Nanobody mutations against an AraC/XylS-type helix-turn-helix protein

The target is a protein from Pseudomonadota that contains an AraC/XylS-type helix-turn-helix domain. Its site spans helical surface and neighbouring loops, mixing aromatic and charged side chains. All structures here are computed, as is every judgement that a mutation strengthens, weakens or preserves binding; nothing is measured.

Target sequence: MSRREFQRVRDYCYAHLGQPLSLQTLATLCGLSRFQFLRRFQQHTGMTPHAWLKRLRLEQACRLLSRPEYSVAQVAAEVGFYDQSHFSRAFRQAFAVAPSAW

Starting nanobody: QVQLVESGGGLVQPGGSLRLSCAASGFTLSKFLMYWVRQAPGKGPEWLSHMWPDDGSIKYTDSVKGRFTISRDNAKNTLYLQMNSLKPDDTAVYYCVAINFSGPRFNYWGQGTQVTVSS

Predicted structure:
């Protein structure tokens, strides 16, 4: 996977974080099958697309939580978590603190 | 090999000051989200302050705002926490944490440095 192909995937994911993002959609952006994309993505990043996407959502969540106009529930929805409970658990596992404390 | 080493903790009287250092090796500190966390005995971890890698944006938790200052020295690859007007409630182990959103290992923790505020 080239640096430019990876950047294209990253930019697409950033623009669509609040929506379901399928492996097929990401593979299509690179002109690859799902299996080829999974393999090449793991070779490039060291992690699965699912794990990588979760980190991207958590990164954006940190940025939104720094802004006073966003509630924890709004951030969870904005970055594509199923609900606030799943978001809060993932956030605590990653950062060791609750999102409300951020 | 990525490593974070905190220093500068110790015993201090209420109203005193300490400066904590977090020396980073194996990575460029300014490219990571950096933050300070403390853990008092019998309590969960408490986020204190963070600094973003890109524009260096900073935020503080309310309990330390105005008393603590996060900063970094890119030439020394070191993060700092200047702690003024210390209170007994500030007694804790203080950790620096580096977050790598893009790499295979998400976070890196230092070993912590003990800060004790008592008469």
């Amino acid at each position: 996977m080239s640096r430019r192909e990876f950047q294209r995937v990253r930019d697409y994911c950033y623009a669509h974080l609040g929506q379901p993002l399928s492996l097929q959609t990401l593979a299509t952006l690179c002109g690859l099958s799902r299996f080829q994309f999974l393999r090449r993505f793991q070779q490039h990043t060291g992690m699965t697309p699912h794990a990588w996407l979760k980190r991207l959502r958590l990164e954006q969540a940190c940025r939104l939580l720094s802004r006073p106009e966003y509630s924890v529930a709004q951030v969870a929805a904005e970055v594509g978590f199923y609900d606030q409970s799943h978001f809060s658990r993932a956030f605590r596992q990653a950062f060791a603190v609750a999102p409300s404390a951020w | 090999q990525v490593q974070l080493v905190e220093s500068g903790g110790g015993l201090v009287q209420p109203g005193g000051s300490l400066r904590l250092s977090c020396a980073a090796s194996g990575f460029t500190l300014s490219k990571f989200l950096m933050y300070w966390v403390r853990q008092a005995p019998g309590k969960g971890p408490e986020w204190l302050s963070h600094m973003w890698p890109d524009d260096g944006s900073i935020k503080y938790t309310d309990s330390v705002k105005g008393r603590f200052t996060i900063s970094r020295d890119n030439a020394k690859n070191t993060l700092y926490l200047q702690m003024n007007s210390l209170k007994p409630d500030d007694t804790a182990v203080y950790y620096c944490v580096a977050i790598n959103f893009s790499g295979p290992r998400f976070n890196y923790w230092g070993q912590g440095t003990q800060v004790t505020v008592s008469s």

Numbering runs sequentially along each chain, not by an antibody scheme. At the start, the binder's CDR3 lies against target R55, E59, A94 and F95, its CDR2 reaches target C62, R63 and S66, and CDR1, CDR2 and the framework meet around target W102. Each step mutates the binder and is compared with the working design, the best so far.

Does K31S compromise recognition of the target? No, predicted recognition is essentially unaffected. Neither lysine nor serine at this CDR1 position makes steady contact with the target, so the lost charge probably has no partner to miss. The working design keeps K31.

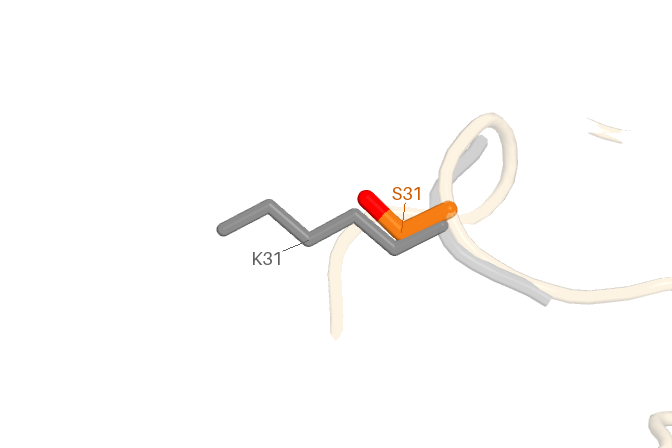
K31S, with the old side chain gray and the new one orange; target residues, blue in these close-ups, are too distant to appear here. Throughout, dashed lines are the polar contacts of just the one model drawn; a bond that most other predictions lack is treated as absent in the text.

What is the effect of W52G on affinity? Predicted affinity decreases. The binder's W52, in CDR2, rests against target E59, C62 and R63, and the glycine variant cannot be placed reliably. Removing the broad indole ring plausibly leaves this stretch of helix uncovered. Tryptophan stays.

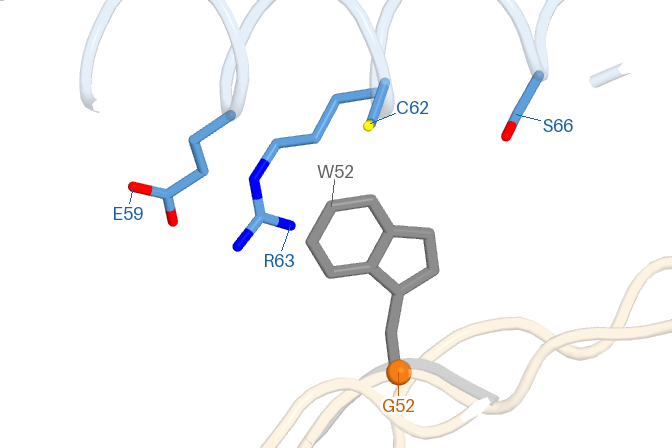
W52G, overlaid on the earlier pose, with target E59, C62, R63 and S66.

Would R105Y improve, impair or maintain binding? It is predicted to impair binding severely. The binder's R105, in CDR3, only grazes target R55, yet tyrosine leaves the complex without a dependable model. So light a contact does not explain the loss, and R105 is retained.

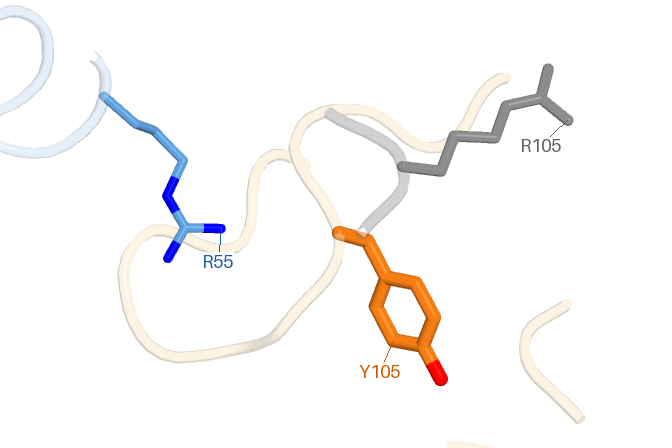
R105Y beside target R55.

Does L33R reduce affinity? Yes, computed affinity falls sharply. The binder's L33, in CDR1, lies against target W102, while the arginine variant has no convincing placement. A long, charged side chain probably fits poorly in this nonpolar contact, so leucine remains.

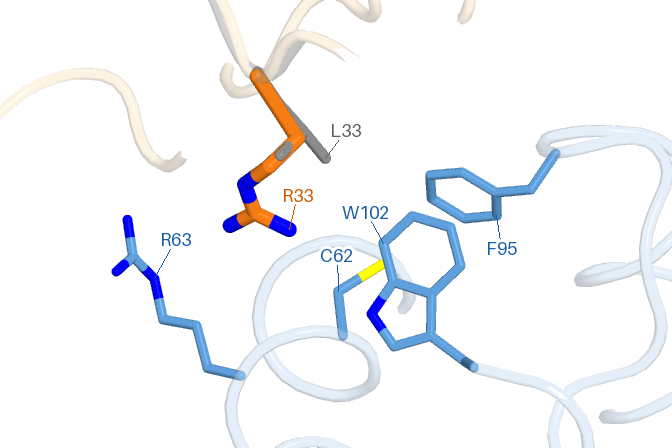
L33R, overlaid on the earlier pose, with target C62, R63, F95 and W102.

Does binding get worse or better with P104Y? Worse, according to the prediction. The binder's P104, in CDR3, hydrogen-bonds through its backbone to target R55; with tyrosine, the pose is uncertain. Proline may hold the loop in a shape that a bulky, less constrained residue does not. The mutation is dropped.

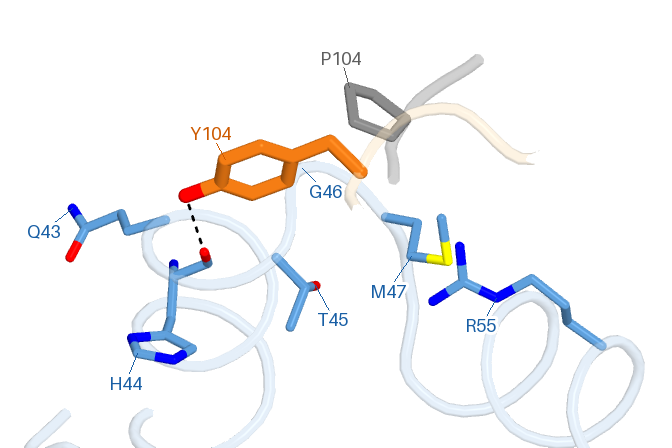
P104Y with target Q43, H44, T45, G46, M47 and R55.

Is Y35N favourable or unfavourable for binding? Strongly favourable, as modelled. The binder's Y35, in CDR1, contacts target F95 and W102 and hydrogen-bonds to the F95 backbone, whereas asparagine merely brushes W102.

The gains lie elsewhere. The binder's framework W47 now sits against target F95 and takes over the hydrogen bond to its backbone, and binder N100 gains a backbone hydrogen bond to target R55. Binder P45 and W109 lose contact with target A96, and binder N107 loses its bond to the target A94 backbone. The smaller side chain seems to let the nanobody settle differently, suggesting that a residue rich in contacts can still obstruct a better fit. Y35N enters the working design.

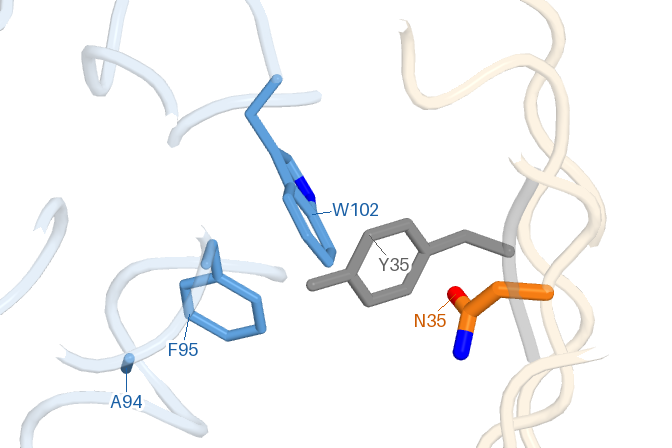
Y35N with target A94, F95 and W102.

Does F101A compromise recognition? Yes, predicted recognition is badly compromised. The binder's F101, in CDR3, now nestles among target L58, E59, C62 and F95, with its backbone hydrogen-bonded to target R55. The alanine variant gives no reliable pose, probably because a methyl group cannot fill this largely nonpolar pocket. F101 stays.

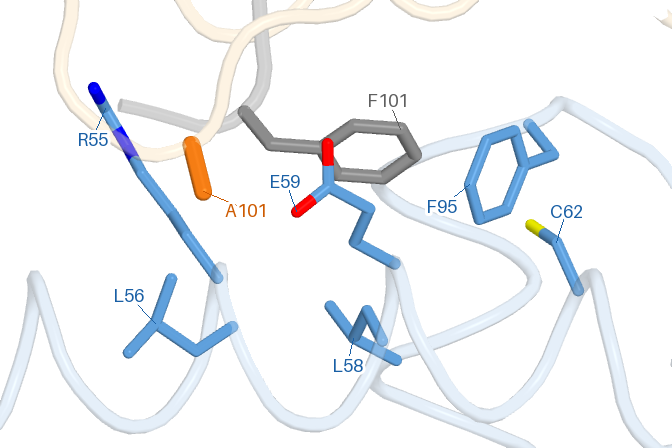
F101A with target R55, L56, L58, E59, C62 and F95.

What is the combined effect of D55A, F101Y and G103Y on affinity? Predicted affinity decreases greatly. The binder's D55, in CDR2, has no steady target contact, F101 fills its pocket, and G103, in CDR3, makes a backbone hydrogen bond to target R55. The variant's placement is unresolved. A buried hydroxyl at 101 or crowding at 103 could be responsible, but the mutations cannot be separated, and none is kept.

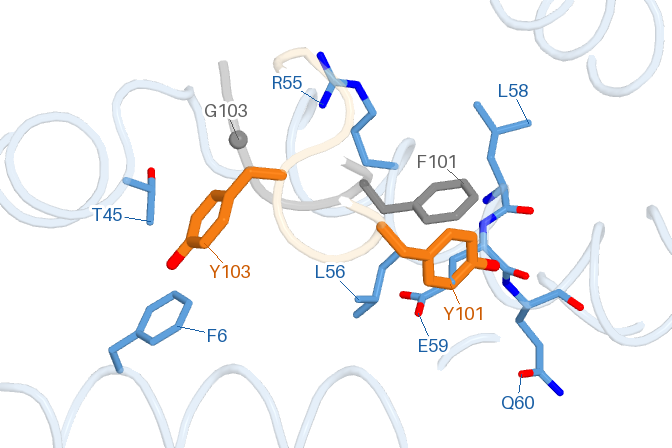
F101Y and G103Y, overlaid on the earlier pose, with target F6, T45, R55, L56, L58, E59 and Q60.

Would K59Y improve, impair or maintain binding? It likely maintains predicted binding. The binder's K59, in CDR2, touches target S66 and hydrogen-bonds to the backbone of target W102. Tyrosine keeps only the S66 contact, suggesting that the bond is dispensable or compensated. With no clear gain, lysine stays.

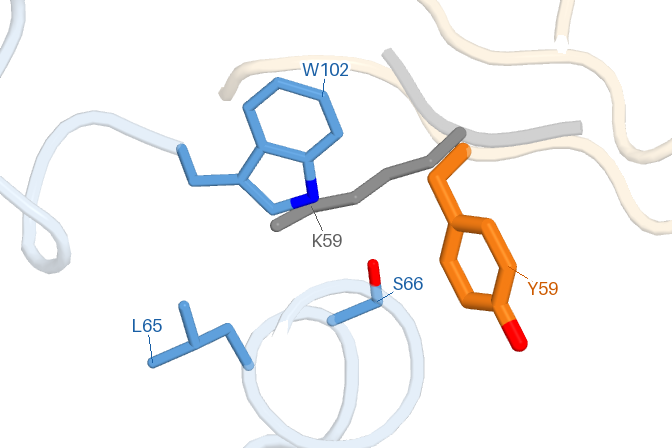
K59Y with target L65, S66 and W102.

Does F101N reduce affinity? Yes, modelled affinity drops steeply, and no trustworthy pose emerges. A small polar amide is presumably a poor substitute for the phenyl ring against target L58, C62 and F95. The working design is unchanged.

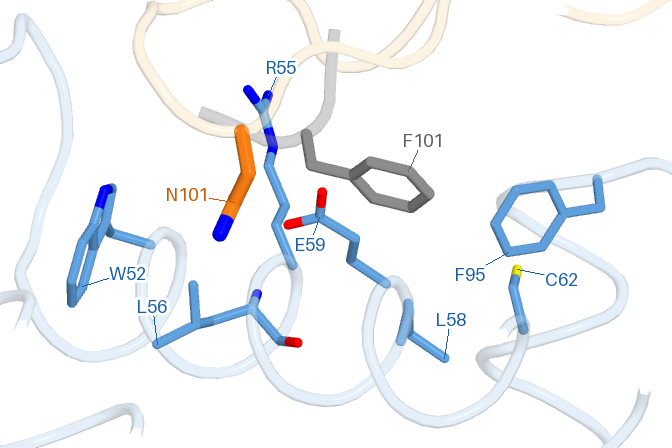
F101N with target W52, R55, L56, L58, E59, C62 and F95.

Does binding get worse or better with D54A, F101P and P104I together? Much worse, by prediction. The mutations remove the salt bridge from the binder's CDR2 D54 to target R63, the ring at 101, and the proline whose backbone bonds to target R55. The variant cannot be positioned with confidence, and this step cannot apportion the blame. All three are discarded.

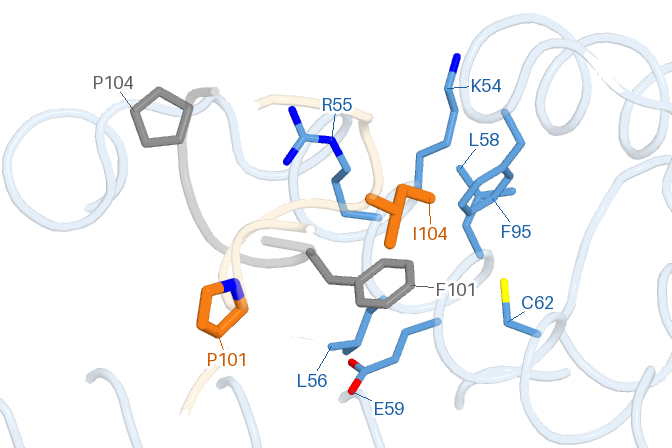
F101P and P104I, overlaid on the earlier pose, with target K54, R55, L56, L58, E59, C62 and F95.

Is S102L favourable or unfavourable? Favourable for predicted binding. The binder's S102, in CDR3, only skims target T45, M47, W52 and R55. Leucine fits against target W52, R55 and L56, where aromatic and aliphatic surfaces suit a nonpolar side chain. That packing apparently outweighs the loss of the backbone hydrogen bonds from binder N100 and P104 to target R55. S102L joins Y35N in the working design.

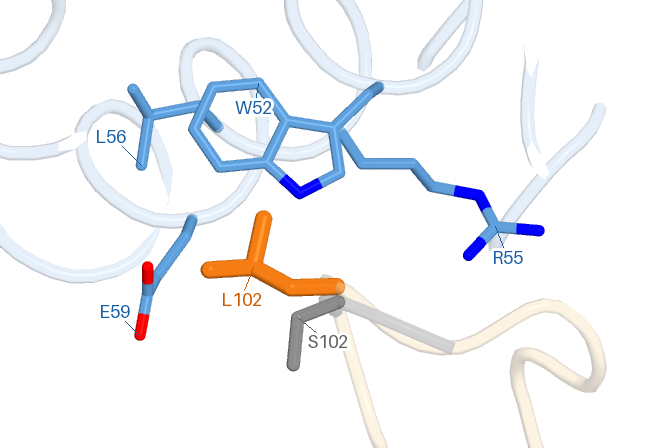
S102L with target W52, R55, L56 and E59.

Does F101L compromise recognition? Yes, severely in the prediction, which yields no dependable complex. Leucine is hydrophobic but smaller than phenylalanine and not flat, so nonpolar character alone seems insufficient among target L58, E59, C62 and F95. Phenylalanine remains.

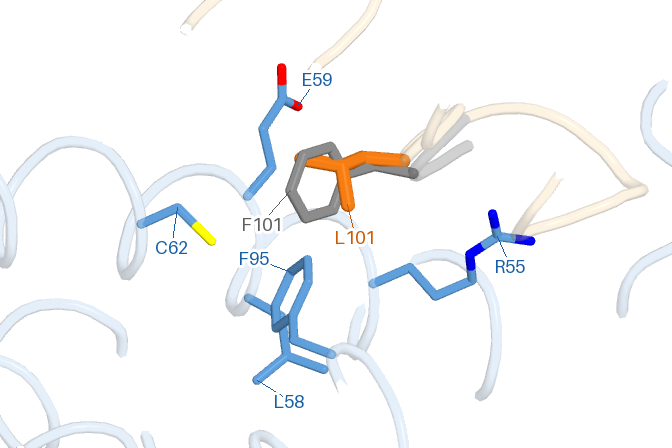
F101L with target R55, L58, E59, C62 and F95.

What is the effect of P104F on affinity? Computed affinity decreases. The binder's P104 now lightly touches target T45, G46, M47 and R55, and phenylalanine only brushes G46 and R55. As with tyrosine, a large ring may sacrifice proline's constraint without finding useful packing. Proline is kept.

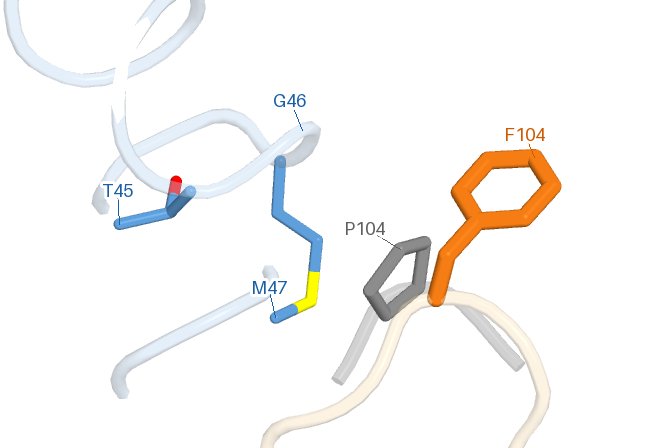
P104F with target T45, G46 and M47.

Would F101P alone improve, impair or maintain binding? It is expected to impair binding heavily, and the pose is indeterminate. Proline lacks the ring's reach into the pocket by target L58 and F95, and it also restricts the backbone. This mutation could by itself account for the earlier result with D54A and P104I, leaving their effects unknown. It is not adopted.

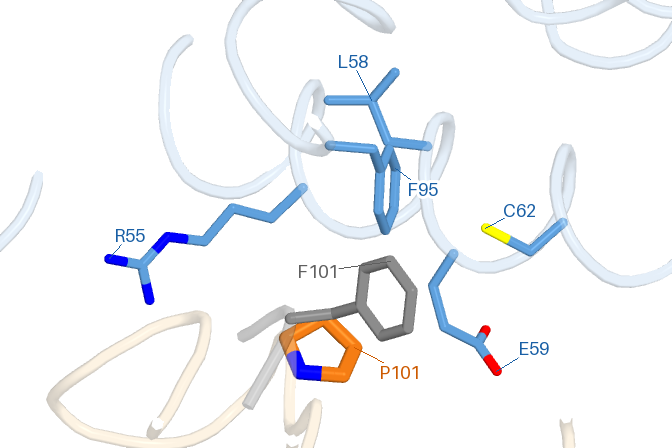
F101P with target R55, L58, E59, C62 and F95.

Does F106V reduce affinity? Yes, predicted affinity falls a long way. The binder's F106, in CDR3, spans target R55, A94 and F95. Valine no longer reaches F95, and binder L102 loses its packing against target R55. Binder P45 gains contact with target V97, binder I99 with target W102, and binder P104 regains its backbone bond to target R55, but these apparently cannot replace a large aromatic group. F106 stays.

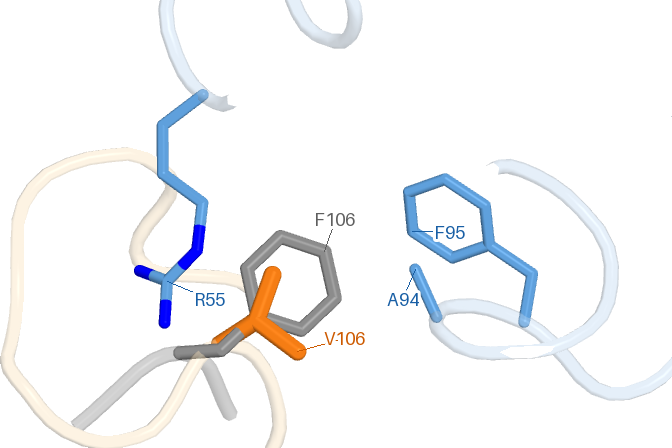
F106V with target R55, A94 and F95.

Does binding get worse or better with D55G? Most likely neither, by prediction. Neither aspartate nor glycine at this CDR2 position engages the target steadily, which fits the neutral result. The working design keeps D55.

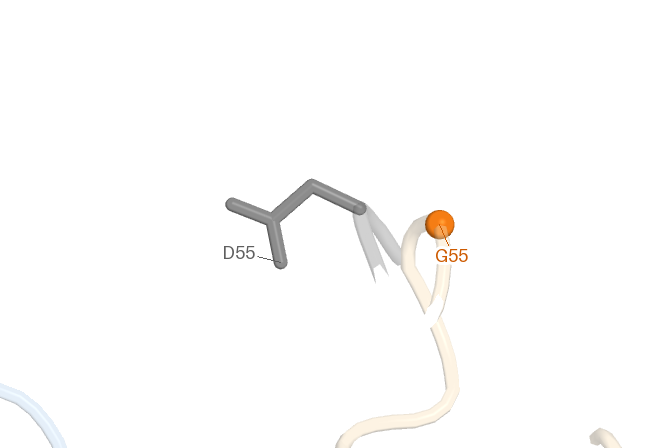
D55G, with no target residue near enough to be drawn.

Is F101I favourable or unfavourable? Very unfavourable for modelled binding, with no credible pose. Branched isoleucine probably cannot reproduce the flat ring's fit against target L58, E59, C62 and F95, echoing leucine. F101 is retained.

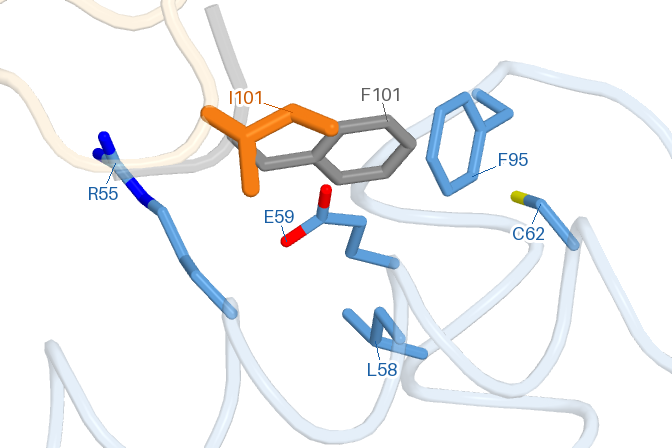
F101I with target R55, L58, E59, C62 and F95.

Do N100E, G103L and F106W together compromise recognition? No, predicted recognition improves. All lie in the binder's CDR3. N100 grazes target R55, while glutamate has no steady contact, so no salt bridge can be credited. L103 preserves glycine's backbone hydrogen bond to target R55, and W106 covers target R55, A94 and F95 as phenylalanine does.

Nearby, binder F101 gains packing against target R55, and binder P104 meets target M47 and recovers its backbone bond to target R55, although binder I99 loses target F95. The loop may be seated more snugly, but no single mutation can claim the gain. All three are carried forward.

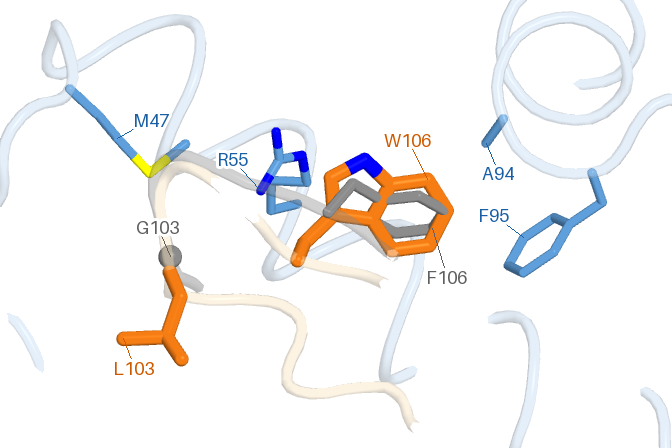
F106W and G103L with target M47, R55, A94 and F95.

The best design overall carries Y35N, N100E, S102L, G103L and F106W. It is predicted to bind far better than the starting nanobody, and its interface is modelled with confidence.

Final nanobody: QVQLVESGGGLVQPGGSLRLSCAASGFTLSKFLMNWVRQAPGKGPEWLSHMWPDDGSIKYTDSVKGRFTISRDNAKNTLYLQMNSLKPDDTAVYYCVAIEFLLPRWNYWGQGTQVTVSS

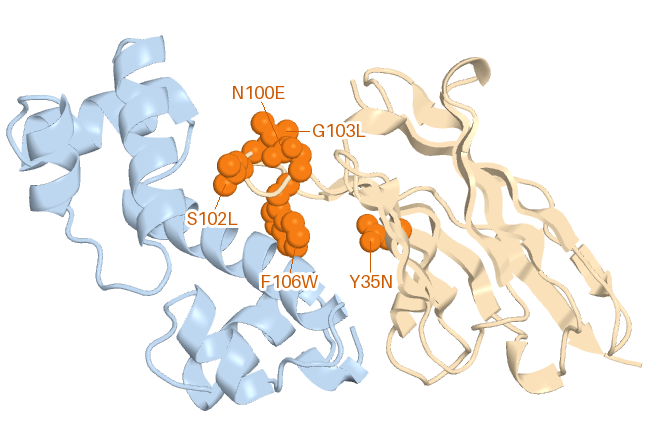
The final complex, with the target pale blue, the binder pale orange and the side chains that differ from the start as orange spheres.

The predictions favour a binder whose CDR3 wraps target R55 in backbone hydrogen bonds and nonpolar side chains. That means phenylalanine at binder position 101 for the pocket of target L58, E59, C62 and F95, leucine at 102 against target W52 and L56, proline at 104, and a large aromatic at 106 over target A94 and F95. Outside CDR3, they favour tryptophan at binder position 52 against target C62 and R63, and the smaller asparagine at 35, with binder W47 meeting target F95. The binder's D54 salt bridge to target R63 persists, though its value is never isolated.

The changes to avoid, on the same predictions, are any tested replacement of the binder's F101, glycine at 52, arginine at 33, aromatic rings at 104, tyrosine at 105 and valine at 106. Binder positions 31, 55 and 59 tolerate the single substitutions tried, without a predicted gain.